# Designing a minibinder against Sphingomonas YjhB

A loop tyrosine, flanked by a serine and an isoleucine, marks this site on YjhB, a NUDIX-family ADP-ribose pyrophosphatase from Sphingomonas. The binder has 70 residues, forming two helices joined by a loop. All structures and outcomes here come from structure prediction, and none has been tested experimentally.

Target: MASNRLHSNPVVASAITLALRSYLAVRTVGWFVTRPQTRGVRAIALTPAGQVILVRHSYIPGWHLPGGGQEAGETAEQAVLRELREEAGMVSHGAVRVLGTLQHRPNFRRDTVTIALVEQVSFAFRPSLEIVEARAFDLDALPADVTTGTVRRLAEWRERRPVATDW

Starting binder: SEAEMEREEAALTRHYLAAFGRMGEKFPRLKDDHPDYSEAALRDYFIRVVQRNIAQLARRLEAIRRRYAQ

Computed backbone of the complex, before any changes:
Amino acid sequence: MASNRLHSNPVVASAITLALRSYLAVRTVGWFVTRPQTRGVRAIALTPAGQVILVRHSYIPGWHLPGGGQEAGETAEQAVLRELREEAGMVSHGAVRVLGTLQHRPNFRRDTVTIALVEQVSFAFRPSLEIVEARAFDLDALPADVTTGTVRRLAEWRERRPVATDW
Amino acid sequence: SEAEMEREEAALTRHYLAAFGRMGEKFPRLKDDHPDYSEAALRDYFIRVVQRNIAQLARRLEAIRRRYAQ
Repeated sequence: MASNRLHSNPVVASAITLALRSYLAVRTVGWFVTRPQTRGVRAIALTPAGQVILVRHSYIPGWHLPGGGQEAGETAEQAVLRELREEAGMVSHGAVRVLGTLQHRPNFRRDTVTIALVEQVSFAFRPSLEIVEARAFDLDALPADVTTGTVRRLAEWRERRPVATDW
Repeated sequence: SEAEMEREEAALTRHYLAAFGRMGEKFPRLKDDHPDYSEAALRDYFIRVVQRNIAQLARRLEAIRRRYAQ
């Protein structure tokens, strides 16, 4: 039986693609307008060899610290560990210590980011559509495309400076 | 069968939509790592990646249909 060719038709495939793009554009605007998060976390996660674990998202260039939003009812330490498990595939860790909290500059919301040090991290990374890589780097040999925010946070920690008040 | 094909197409589509949802929830935090990027630049990067993945999904859906047509 000849099936309806709608899904194999290039025009229909293009229409489906356009519909998905439109849906995601609407959701993207909604996320900017309605996002409730006022707290974020980032991890300086070190392997036993003293290397820092960085991740790469699929949707923006650059290597950066693992992290994300702090959920209701979580401490900053709990959020950092959850994000390390989710993004880097953390298997085990040692000491966890909060280094400081920064206020996110010129947002209409009072967004903060808490930076935590996590020591003795081992990990088994599995790629996803949103996180394409996680790797450990020597602190003296960071990748060329490491993000500016990552460099700032690492420099503050290494030089024992107070965490900046803004990004 | 057509029913098997449609189930496979639906599963793949759900996988991509779930991933897009997770990406969107993390998007507001990108400024934490890219403080010197404008919001428009971050949005443009995000949209381009989403468009690329939609095109990839479309190609994978077409491949499923071709496989079931053989």

Swaps always refer to the binder, and the target's residues are marked as such.

Candidate 1 is A19M+F20Y+I54E. A19 rests on target L129, F20 on target L24, and I54 on target R21 and L24. When these swaps enter the starting design, predicted binding declines. No reliable pose emerges. Added bulk or a charge beside leucine could be responsible, but the effects cannot be separated.

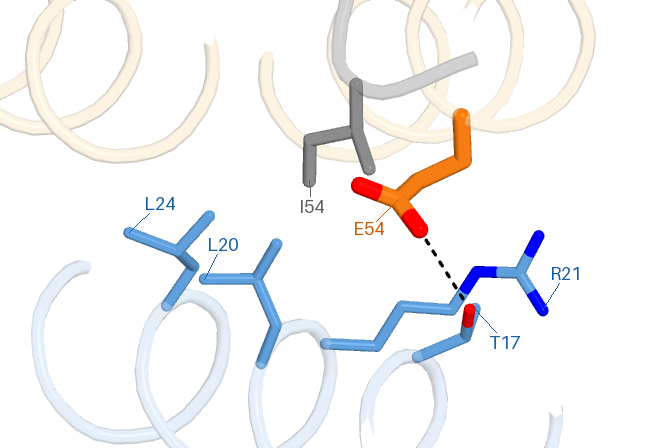
I54E near target T17, L20, R21 and L24, with the old side chain gray, the new one orange and target residues blue. Here and below, any dashes link polar atoms that lie close in one sampled model; the text follows the consensus of the predictions, so the two can differ.

Candidate 2 is H15K+F27L+Q51R. H15 grazes target L129, F27 lies against target F32, and Q51 has no lasting contact. With these swaps, the binder is expected to far outbind the starting design, and all three carry forward. L27 keeps target F32 and adds Y59 and I60, while the binder's L30 gains target H57 and H64. K15 and R51 only brush the surface, so a better-fitting leucine is the likeliest explanation, though it is not tested alone.

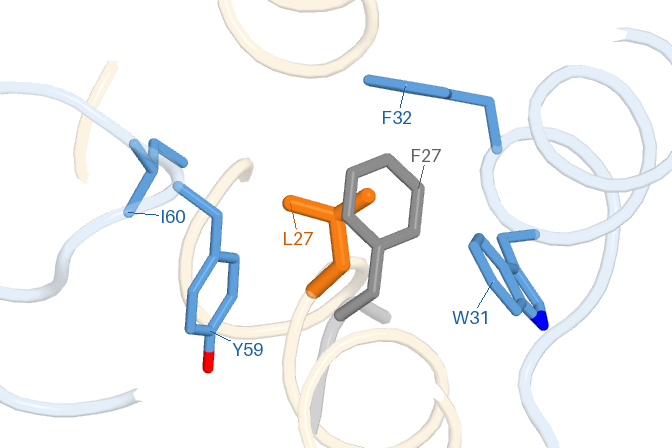
F27L with target W31, F32, Y59 and I60.

Candidate 3 is E39D+Y45L. E39 touches target F32, and Y45 spans target Y59, I60 and P61. The variant is predicted to be strongly affinity-lowering. D39 keeps its contact, but L45 reaches only target Y59. Leucine probably cannot cover this loop as a broad aromatic ring does.

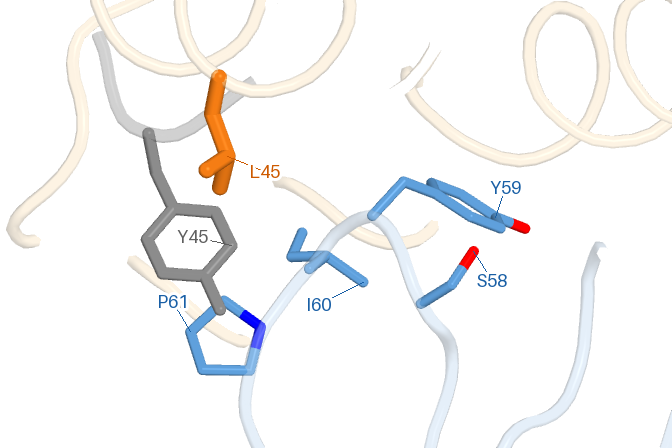
Y45L with target S58, Y59, I60 and P61.

Candidate 4 is R22K+M23Y. R22 forms a salt bridge with target E130, and M23 nestles among target Y59, L129 and E130. Against the best design so far, modelled binding is much weaker. No dependable pose is found. Lysine keeps the charge, so suspicion falls on a rigid ring crowding the space that flexible methionine fills.

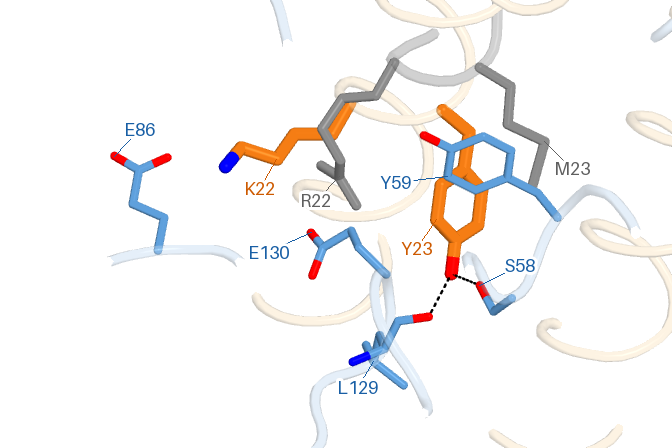
M23Y and R22K with target S58, Y59, E86, L129 and E130.

Candidate 5 is G24W+D36Q. G24 skims target W31, and D36 has no stable partner. The computed binding call is weakened. W24 meets target R27 and T28, and Q36 brushes target T148, but the binder's L27 loses target F32 and its F46 loses target W31. The tryptophan may wedge these surfaces apart.

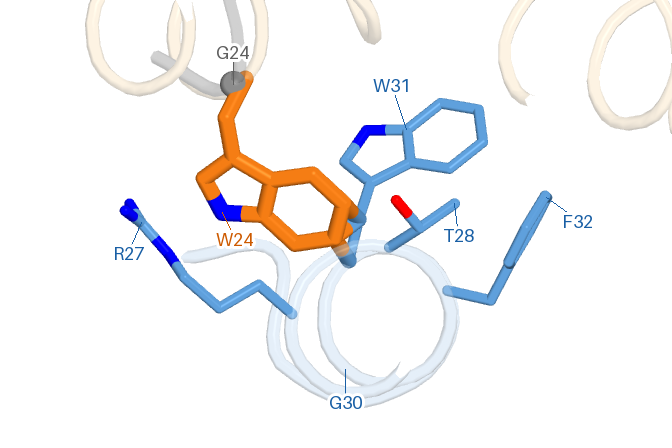
G24W with target R27, T28, G30, W31 and F32.

Candidate 6 is E25R+H34N+I54T. E25 makes no lasting contact, and I54 touches target T17, R21 and L24. H34 lies against target I60, P61 and T147, hydrogen-bonding to the P61 backbone. When these swaps are introduced, predicted binding holds steady. R25 stays free, N34 merely grazes target T147, and T54 meets target L20. The histidine's contacts seem dispensable.

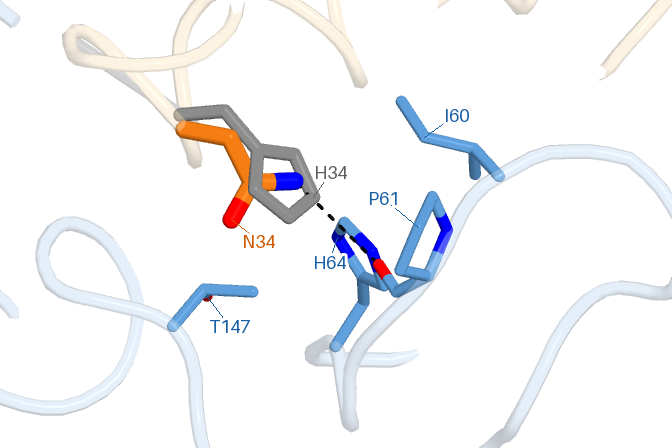
H34N with target I60, P61, H64 and T147.

Candidate 7 is E25D+I54L. Again, E25 is free and I54 sits on target T17, R21 and L24. With this pair, the binder should closely track the best design so far in predicted binding. D25 finds no partner, and L54 moves to target L20. Position 54 apparently accepts uncharged side chains of different shapes.

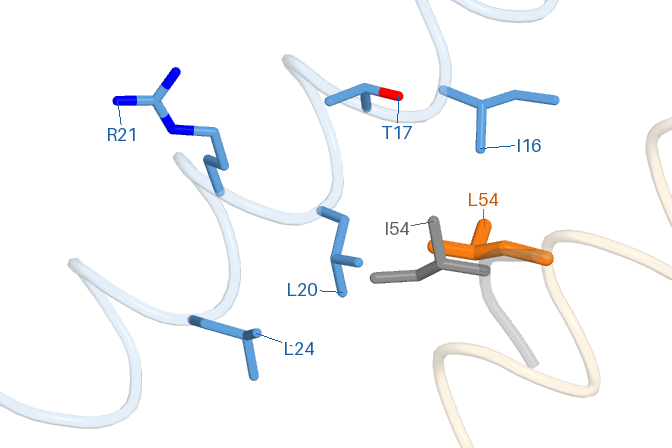
I54L with target I16, T17, L20, R21 and L24.

Candidate 8 is E2I+R43P+R51F. E2 and R51 graze target R5 and R21 respectively, and R43 leans on target F32. The variant is modelled as affinity-lowering. None of the new residues holds a contact, and the binder shifts, losing packing on target L20 and L24. Proline lacks a backbone amide hydrogen and may distort the second helix.

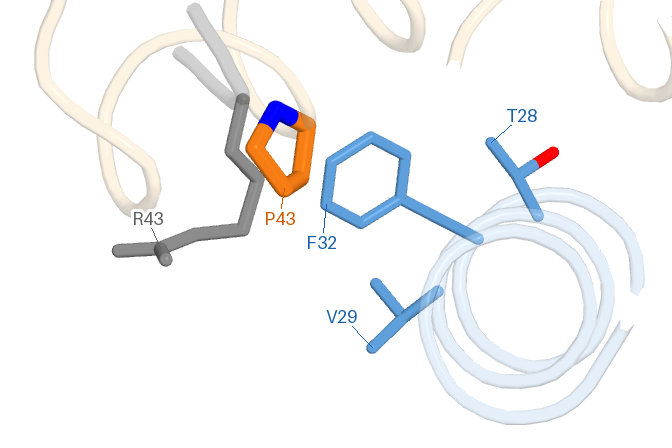
R43P with target T28, V29 and F32.

Candidate 9 is V49S+N53K. V49 sits against target S58 and Y59, and N53 just reaches target L129. Compared with the best design so far, predicted binding is stronger, and both swaps are kept. S49 hydrogen-bonds to the backbone of target S58 and still touches Y59. K53 also bonds to target S58 and lies along L129. This edge of the loop seems to reward polar partners.

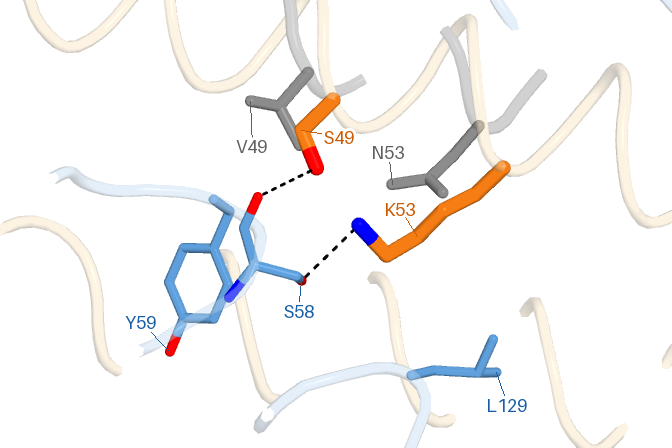
V49S and N53K with target S58, Y59 and L129.

Candidate 10 is K26Y+R65T. K26 forms salt bridges with target E83 and E87, while R65 has no lasting contact. The computed call is sharply weakened binding. Y26 hydrogen-bonds to target R42 and H64, and T65 grazes target R5 and L6. The pose moves, taking the binder's L27 off target Y59. The new bonds probably cannot replace a positive charge between two glutamates.

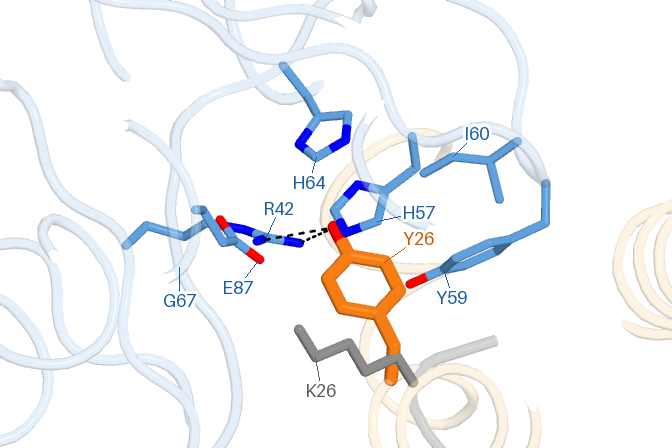
K26Y with target R42, H57, Y59, I60, H64, G67 and E87.

Candidate 11 is R22T+R43N. R22 pairs with target E130, and R43 now lies across target T28, V29 and F32. When both swaps go in, predicted binding improves, and they carry forward. T22 touches target E130 without a salt bridge, and N43 meets target L24. The binder resettles, with its G24 backbone hydrogen-bonding to target R27 and its K26 to the backbone of target G67. Shorter side chains may permit this seating.

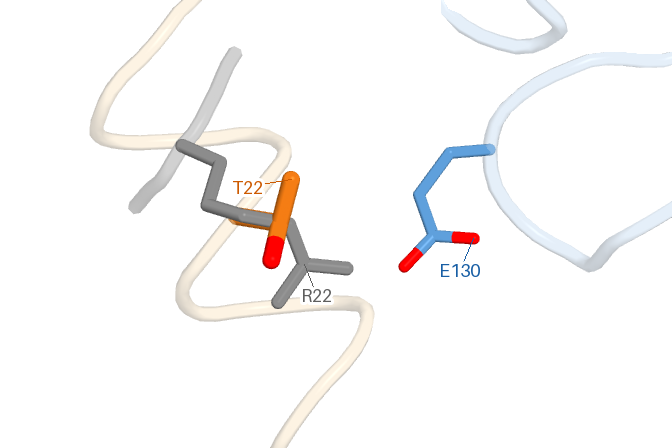
R22T with target E130.

Candidate 12 is Y37R+A55L. Y37 touches target P61, and A55 touches target H7. With these included, the binder is expected to bind about as well as the best design so far. R37 keeps its contact, and L55 adds target I16. Both positions seem to have room for alternatives.

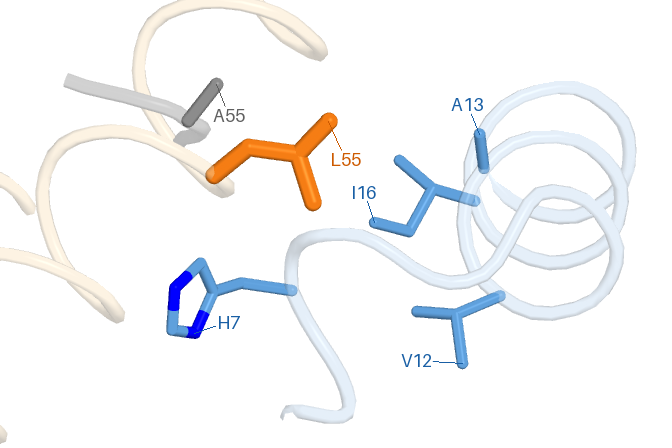
A55L with target H7, V12, A13 and I16.

Candidate 13 is H34D+S49V. H34 contacts target I60, P61 and T147, and S49 bonds to the backbone of target S58. The variant is predicted to be affinity-lowering. D34 retains only target T147, and V49 packs without the hydrogen bond. Since asparagine was tolerated at 34, the likely cost is the new negative charge, the missing serine hydroxyl, or both.

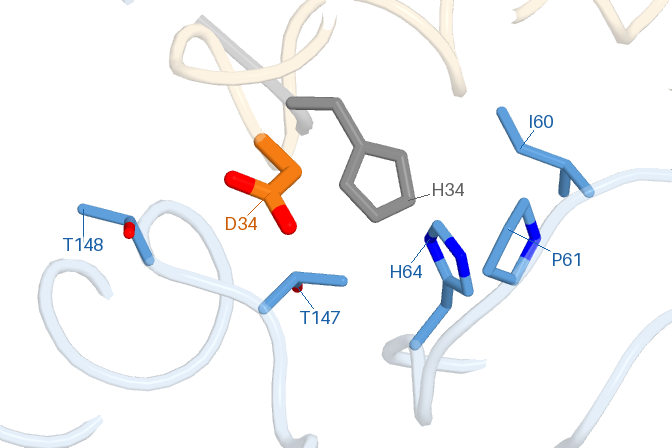
H34D with target I60, P61, H64, T147 and T148.

Candidate 14 is D32P+H34V. D32 lies against target H104, P106 and W167, close to the like-charged target D111. H34 holds target I60, P61 and T147. Against the best design so far, modelled binding is equivalent. P32 keeps the same packing, and V34 keeps target I60 and T147. Any relief from charge repulsion may be small or offset elsewhere.

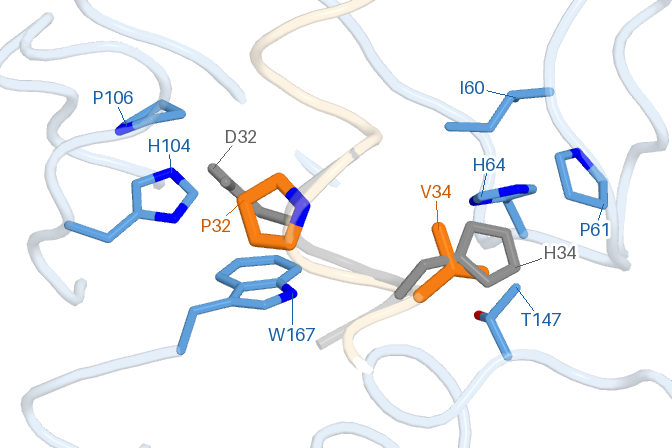
H34V and D32P with target I60, P61, H64, H104, P106, T147 and W167.

Candidate 15 is D32N+E62D. D32 again sits by target H104, P106, D111 and W167, and E62 is free. The computed binding call is unchanged. N32 hydrogen-bonds to target H104 and W167, and D62 to target N4. These bonds may only replace ones made with water.

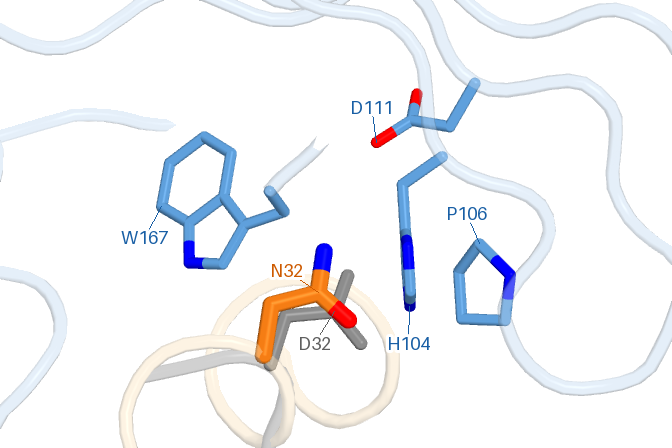
D32N with target H104, P106, D111 and W167.

Candidate 16 is T22R+P35G. T22 touches target E130, and P35 rests on target T148. When this pair is introduced, predicted binding falls steeply. No trustworthy pose remains. Earlier designs docked with R22, which suggests that glycine loosens a loop that proline stiffens, though the arginine may contribute.

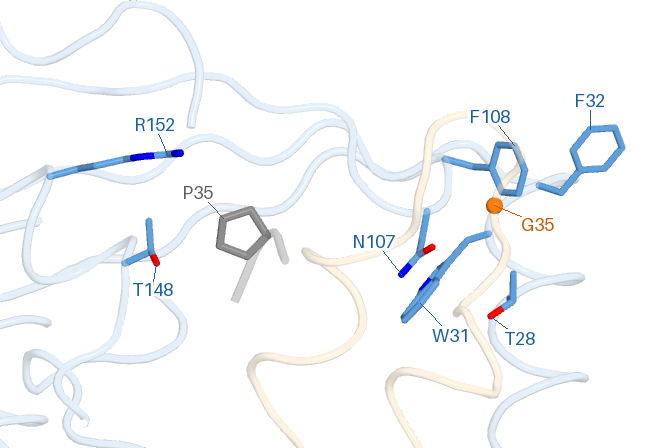
P35G, laid onto the earlier design's pose, with target T28, W31, F32, N107, F108, T148 and R152.

Candidate 17 is F46I+A58N. F46 bridges target L24 and Y59, and A58 touches target H7. With these swaps, the binder is expected to bind far more weakly than the best design so far. I46 reaches only target I60, N58 hardly meets target H7, and the binder's R29 loses its salt bridge with target D111. Isoleucine is probably too short to replace the ring.

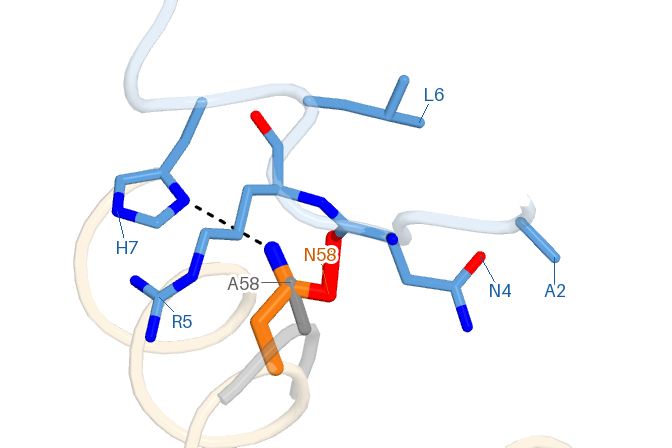
F46I's companion swap A58N with target A2, N4, R5, L6 and H7.

The best design overall is candidate 11, carrying H15K+R22T+F27L+R43N+V49S+Q51R+N53K. Its interface is confidently modelled, and its predicted binding is far better than the starting design's.

Final binder: SEAEMEREEAALTRKYLAAFGTMGEKLPRLKDDHPDYSEAALNDYFIRSVRRKIAQLARRLEAIRRRYAQ

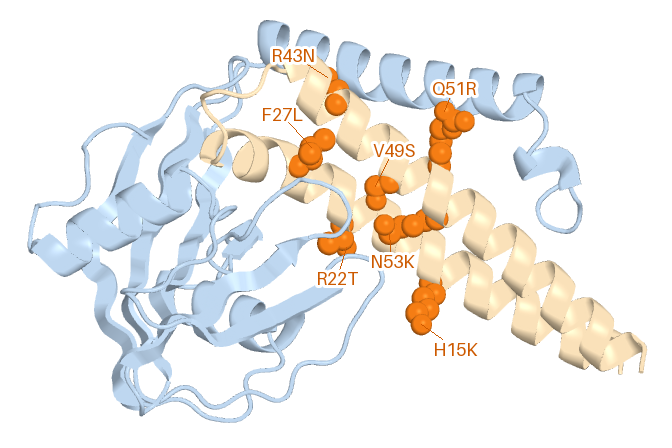
The final complex, with the target pale blue, the binder pale orange and side chains that differ from the start as orange spheres.

Although no swap was tested alone, the predictions favor a binder that surrounds target Y59 and its loop. That means flexible methionine at binder position 23, leucines at 27 and 30, aromatic rings at 45 and 46, and hydrogen-bonding serine and lysine at 49 and 53 facing target S58. They also favor lysine at 26 for target E83 and E87, proline at 35, and short polar residues at 22 and 43. The binder's R29 and D33, never varied, pair with target D111 and R42 respectively.

Binder positions 25, 32, 37 and 55 look tolerant, as do 34 and 54 with the uncharged residues tried. The predictions argue against bulky rings at 23, 24 or 26, smaller aliphatic residues at 45 or 46, glycine at 35, proline at 43 and, less certainly, acids at 34 or 54.